# Shaping a minibinder against a histone-fold domain

The binder covers a mostly helical surface of its target, a transcription factor CBF/NF-Y/archaeal histone domain-containing protein. Leucine, isoleucine and phenylalanine side chains form a hydrophobic patch there, bordered by charged residues and a loop.

Target sequence: MDLPLASAEKILKKSNMRISNDAVKEFAILLEEITADIASEATAIAKSEHRKTVNVSDILEARRKIE

Starting binder, 79 residues: SEEIEEIRFGLVPLRNLLKKLENGEYSPAIVELVRAIMSIIEKALKEVDSEEARELAKEYKRLKKEAEKKMKELAKKAQ

In silico complex, binder last:
Amino acid sequence: MDLPLASAEKILKKSNMRISNDAVKEFAILLEEITADIASEATAIAKSEHRKTVNVSDILEARRKIE
Amino acid sequence: SEEIEEIRFGLVPLRNLLKKLENGEYSPAIVELVRAIMSIIEKALKEVDSEEARELAKEYKRLKKEAEKKMKELAKKAQ
Repeated sequence: MDLPLASAEKILKKSNMRISNDAVKEFAILLEEITADIASEATAIAKSEHRKTVNVSDILEARRKIE
Repeated sequence: SEEIEEIRFGLVPLRNLLKKLENGEYSPAIVELVRAIMSIIEKALKEVDSEEARELAKEYKRLKKEAEKKMKELAKKAQ
């Protein structure tokens, strides 16, 4: 898990709700999973176009596909 | 707008949490996350009135209804 727990907690505190440590941990895991999915899809898009460089456009297209 | 971006951001984890619920993943932590994210989205929706916000509100309402239904179903199975 590479995302800081403090960042996950800060986002969840915007809810104005009491947030348990378990919920913060689960959210950080969830965000890491989403980020990994976007990266994997963006890499696949670059590869399909015979490129070794992942461009911003690949990331934006990957986000649209996963949404 | 800042509110539109916050709504869009919140919908992503909400969709993913619904997928987890549909696969039978149910826990107090997941329920907390669903409630917290819904609160964040609803707060942002109160602060903006545009065609884009109304479109996002439609998707949010669909996701909310489905998430609440699934949490209710899974809570019954845990009894």

Every structure and every effect on binding described here is a computed prediction, not a measurement. Each step mutates the parent sequence, meaning the best binder so far.

## 1. E6->L/R15->H

On the binder's first helix, E6 forms a salt bridge with target K14, and R15 rests against target E67. What happens when both lose their charge?

The design ranks lower and is set aside. L6 only grazes target K14, and H15 finds no lasting partner. Lost charge complementarity is a likely cause, though either mutation could be responsible.

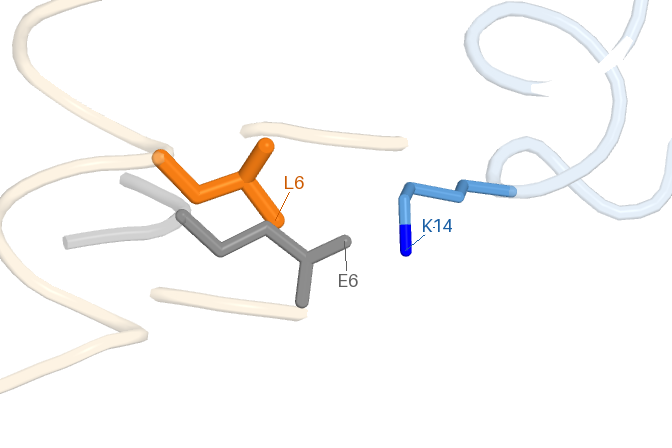
E6->L beside target K14, with the old side chain gray, the new one orange and the target blue. These views use one predicted model apiece and draw its polar contacts as dashes; the text goes by what most predictions agree on, which may be fewer bonds.

## 2. E32->N/R35->Y

On the second helix, E32 hydrogen-bonds to target S20 and touches target A23, while R35 lies against target M17. Can neutral residues do these jobs?

The ranking is about the same, so the parent sequence stays. N32 bonds to the backbone of target R18 and S20, and Y35 still meets target M17. Neither charge seems essential.

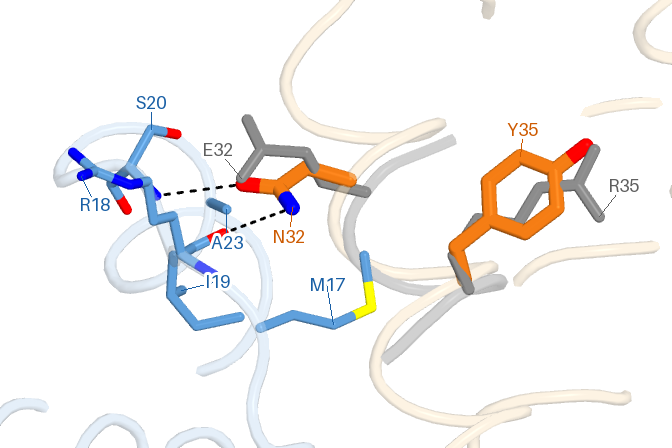
E32->N/R35->Y with target M17, R18, I19, S20 and A23.

## 3. I40->A

Binder I40, on the second helix, sits against target K14 and S15. Is alanine enough?

This version ranks far lower and is dropped. A40 reaches target S15 but not K14, suggesting that isoleucine's bulk fills space a methyl group cannot.

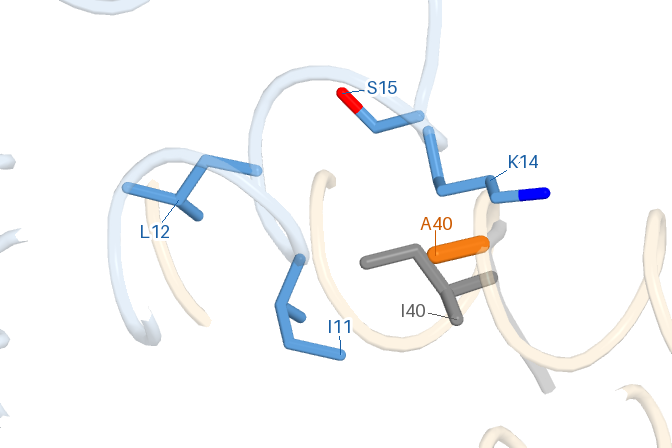
I40->A with target I11, L12, K14 and S15.

## 4. L17->A/L33->F

Binder L17 touches target L30, and binder L33 nestles among target L12, A23, E26 and F27. What if one shrinks while the other grows?

The pair ranks far lower and is discarded. The binder can no longer be placed reliably on the target, so there are no new contacts to interpret.

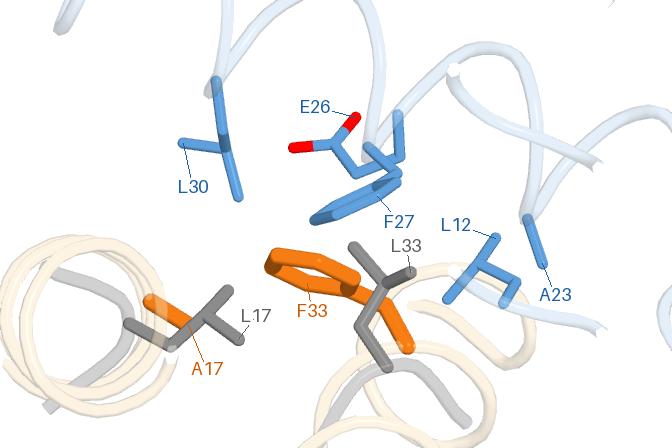
L17->A/L33->F with target L12, A23, E26, F27 and L30.

## 5. L33->F

With binder L17 intact, how does phenylalanine fare in the pocket that L33 occupies?

Again the design ranks far lower, with an uncertain placement, and leucine stays. L33->F alone is enough to do the damage, probably because the rigid ring does not fit.

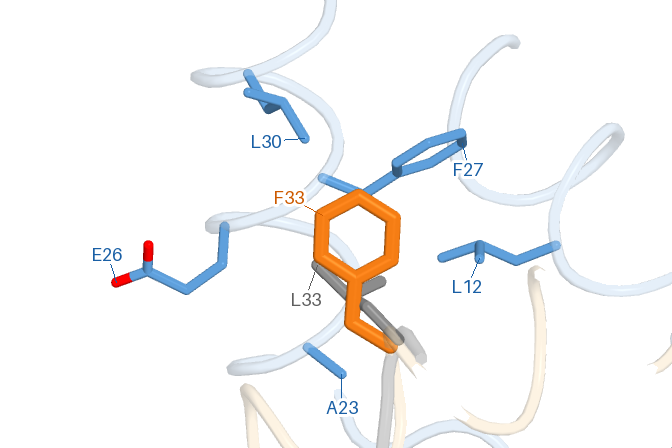
L33->F with target L12, A23, E26, F27 and L30.

## 6. A29->S/R35->L

On the second helix, A29 touches target D22, and R35 touches target M17. What do serine and leucine change?

The ranking hardly moves, and neither is kept. S29 lies against target A23 and E26, and L35 maintains the methionine contact, which appears to accept quite different side chains.

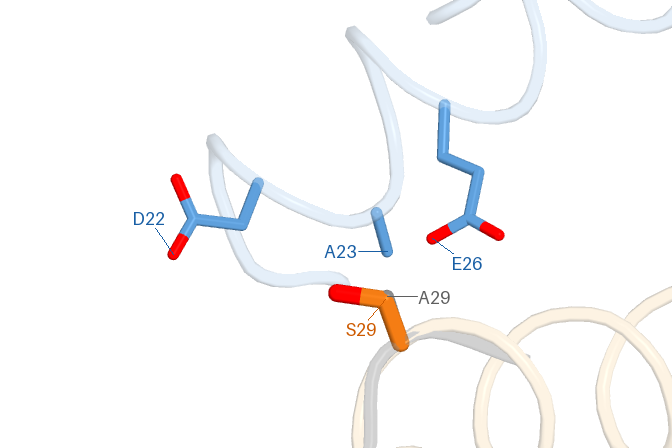
A29->S with target D22, A23 and E26.

## 7. K20->H/A36->N

Binder K20 forms a salt bridge with target E33, while A36 lightly brushes target L12, S15, M17 and I19. How do histidine and a larger amide compare?

They rank far lower and are rejected. H20 hydrogen-bonds to target E33, and N36 presses on target L12 and I19 while bonding to target S15. Nearby, binder L33 and S39 lose some packing. Crowding at position 36 is plausible, but the lost salt bridge may also matter.

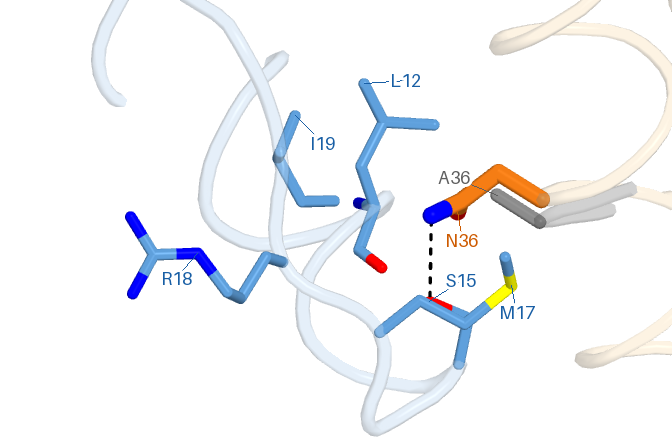
A36->N with target L12, S15, M17, R18 and I19.

## 8. N16->R/R35->N

N16, on the binder's first helix, lies over target L30 and I34, and R35 meets target M17. What if the two residues trade places?

The design ranks higher and becomes the parent sequence. R16 keeps the old contacts and adds a salt bridge to target D37, while N35 still touches target M17. Binder F9 and P13 also gain packing. Arginine can span hydrophobic surface to reach a charge, which may explain the gain, although N16->R is not tested alone.

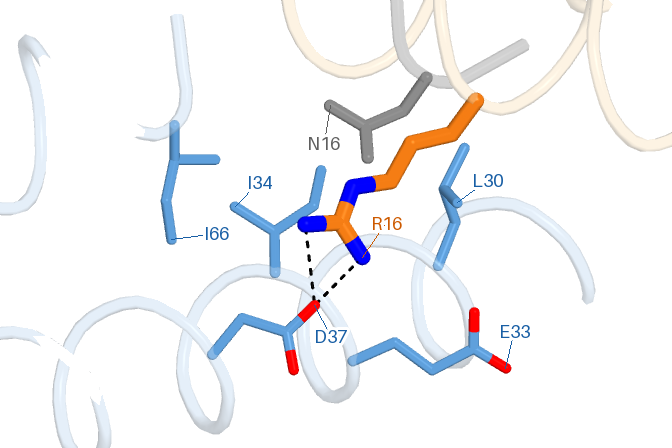
N16->R with target L30, E33, I34, D37 and I66.

## 9. S39->A/K43->I

Binder S39 and K43, on the second helix, both hydrogen-bond to the backbone of target S15. Can nonpolar side chains stand in?

The result is roughly level with the parent sequence, which is retained. Both new residues rest on target S15, so packing may offset the lost bonds.

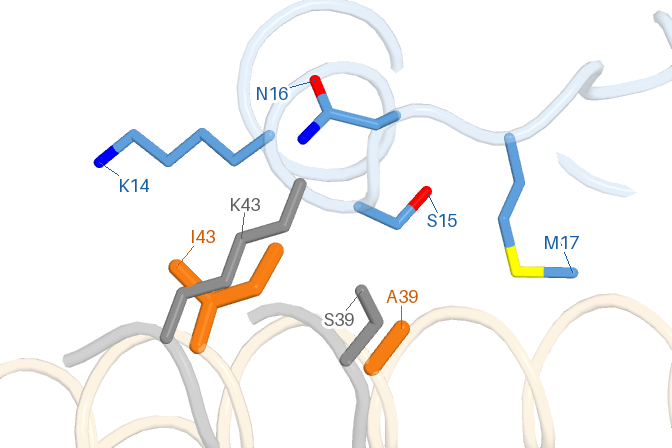
S39->A/K43->I with target K14, S15, N16 and M17.

## 10. I30->R

Binder I30, early in the second helix, has no consistent target partner. What does a long, positive side chain do here?

It leaves the ranking essentially unchanged and is not adopted. R30 forms a salt bridge with target E26, but the cost of ordering and desolvating arginine may cancel the benefit.

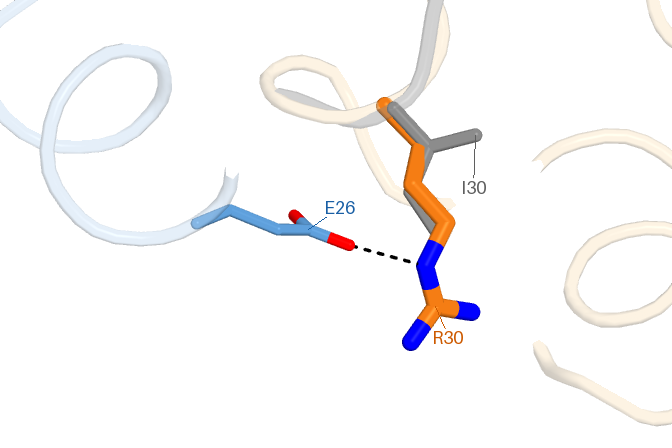
I30->R with target E26.

## 11. K19->E

K19, on the binder's first helix, makes no stable contact with the target. Does reversing its charge matter?

The design ranks about the same, and lysine stays. E19 also finds no partner, which probably explains the indifference.

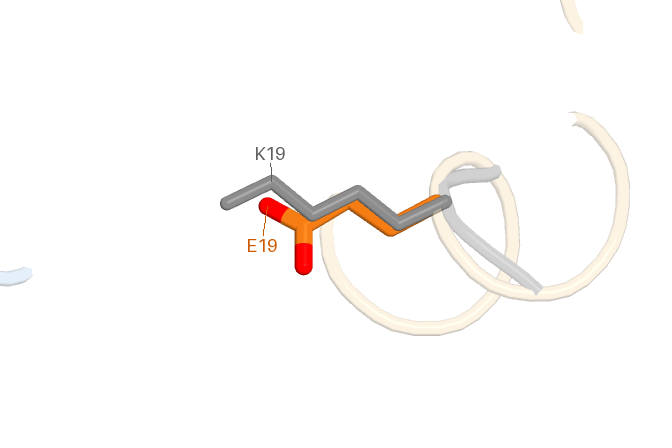
K19->E, with no target residue near enough to draw.

## 12. I40->V

Binder I40 leans on target K14 and S15. Can valine, one carbon smaller, replace it?

Valine ranks lower, so isoleucine remains. V40 touches the same residues, so the contacts alone do not explain the drop. Together with alanine's larger loss, it suggests that volume matters here.

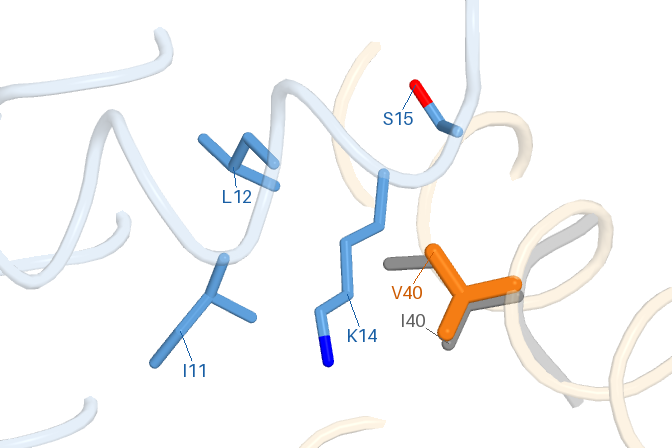
I40->V with target I11, L12, K14 and S15.

## 13. L11->A/E52->S

Neither L11 on the binder's first helix nor E52 on its third engages the target steadily. What follows from shortening both?

The ranking holds, and the parent sequence stands. A11 and S52 also stay out of the interface, the likely reason they matter little.

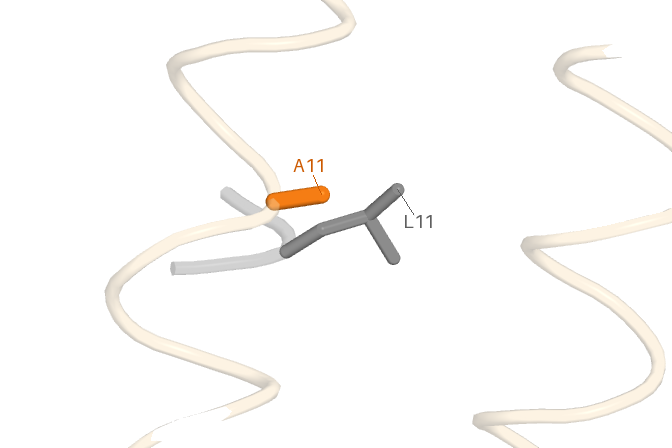
L11->A, with no target residue near enough to draw.

## 14. P13->V

Binder P13 sits within the first helix, against target F27, L30 and I34. How does valine do in its place?

It ranks higher and joins the parent sequence. V13 retains only the contact with target F27, which binder I37 now also touches. That I37 contact appears in steps that bring no gain, so it is a weak explanation. More plausibly, valine steadies the helix by restoring the backbone hydrogen bond that proline cannot donate.

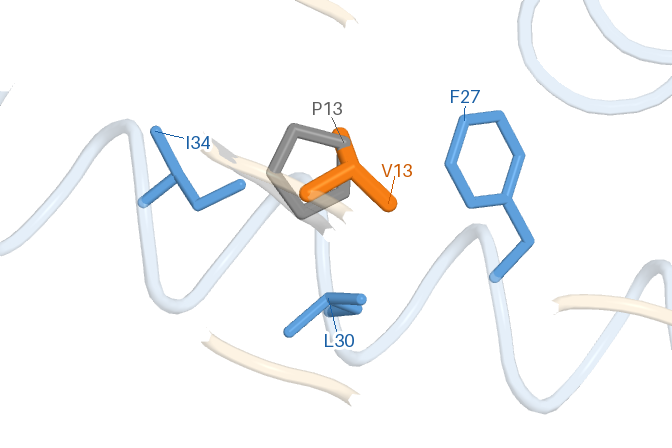
P13->V with target F27, L30 and I34.

## 15. V12->K/A36->Q

Binder V12 contacts target I34 and E67, and A36 skims the target's loop and adjoining helix. What do long polar side chains do at these sites?

The design ranks far lower and is abandoned. K12 bonds to the backbone of target R63 but leaves target I34. Q36 touches target M17 and bonds to the backbone of target R18. Lost hydrophobic packing, crowding at position 36, or both may outweigh the new bonds.

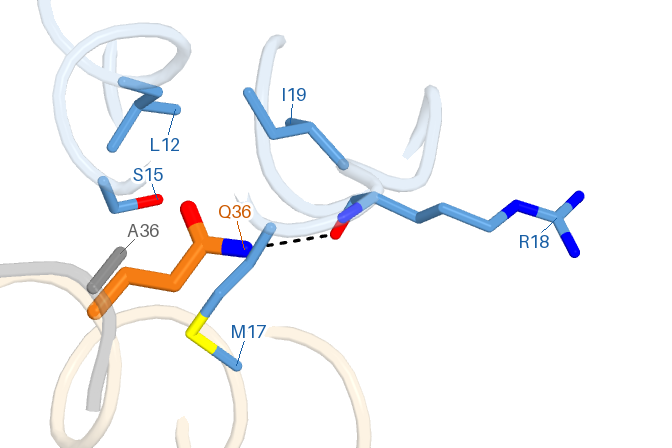
A36->Q with target L12, S15, M17, R18 and I19.

## 16. K77->A

K77, on the binder's third helix, has no regular target contact. Does trimming it register?

There is no real change in rank, and the mutation is left behind. A77 likewise has no partner, consistent with a position outside the interface.

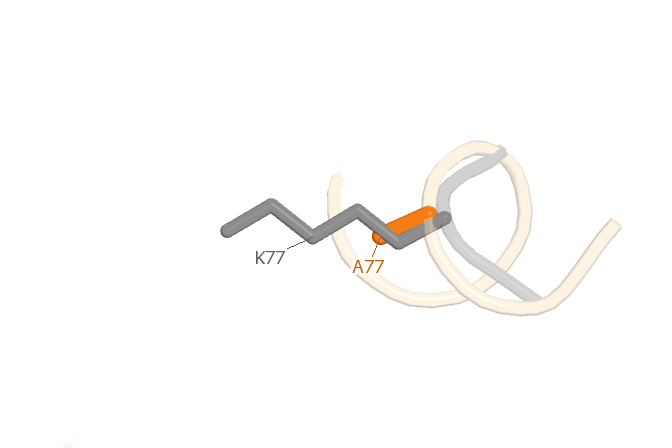
K77->A, with no target residue near enough to draw.

## 17. I30->R

In the current parent sequence, I30 touches target E26. Does arginine behave differently in this setting?

Once more it ranks about the same and is not kept. R30 holds the contact and adds the salt bridge, so this charge pair seems to offer little net benefit.

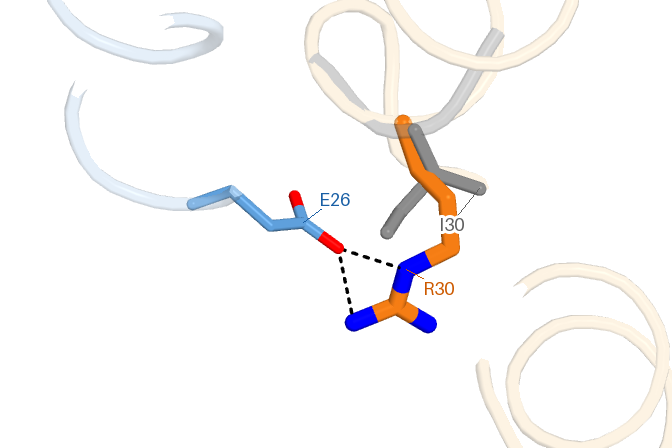
I30->R beside target E26.

## 18. L17->I/S39->G

Binder L17 rests on target L30, while S39 touches and hydrogen-bonds to target S15. What comes of rebranching one side chain and removing the other?

The pair ranks lower and is not carried forward. I17 still meets target L30, but G39 loses its hold, and binder A29, L33 and K43 shed contacts. Glycine may loosen the second helix, though an effect of I17 cannot be excluded.

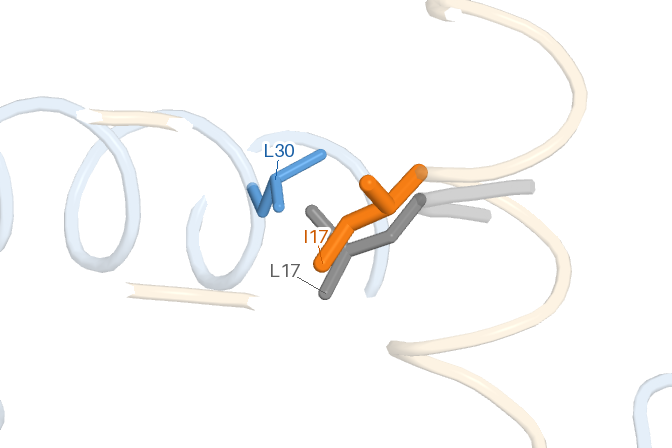
L17->I with target L30.

## What this target wants

The best design carries P13->V/N16->R/R35->N and ranks far higher than the start, with a confidently predicted interface.

Final sequence: SEEIEEIRFGLVVLRRLLKKLENGEYSPAIVELVNAIMSIIEKALKEVDSEEARELAKEYKRLKKEAEKKMKELAKKAQ

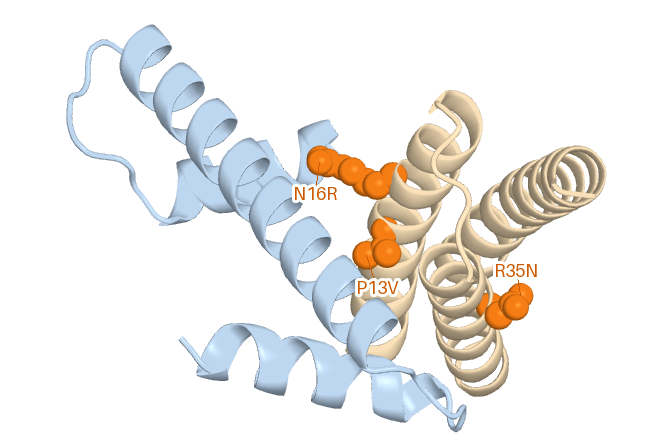
The final complex, with the target pale blue, the binder pale orange and the side chains changed from the start as orange spheres.

The predictions favor a closely fitted hydrophobic center. On the binder's second helix, that means leucine at 33, against target L12 and F27, and isoleucine at 40, against target K14 and S15. On the first helix, they favor valine over proline at 13 and, with less certainty, valine at 12 and an arginine at 16 that reaches target D37. Binder positions 30 and 35 are permissive, and an extra salt bridge or hydrogen bond does not by itself improve predicted binding.

The predictions argue against phenylalanine at 33 and smaller residues at 40. On the evidence of paired mutations only, they also discourage enlarging binder A36, placing glycine at 39, and removing the charges of binder E6 and R15.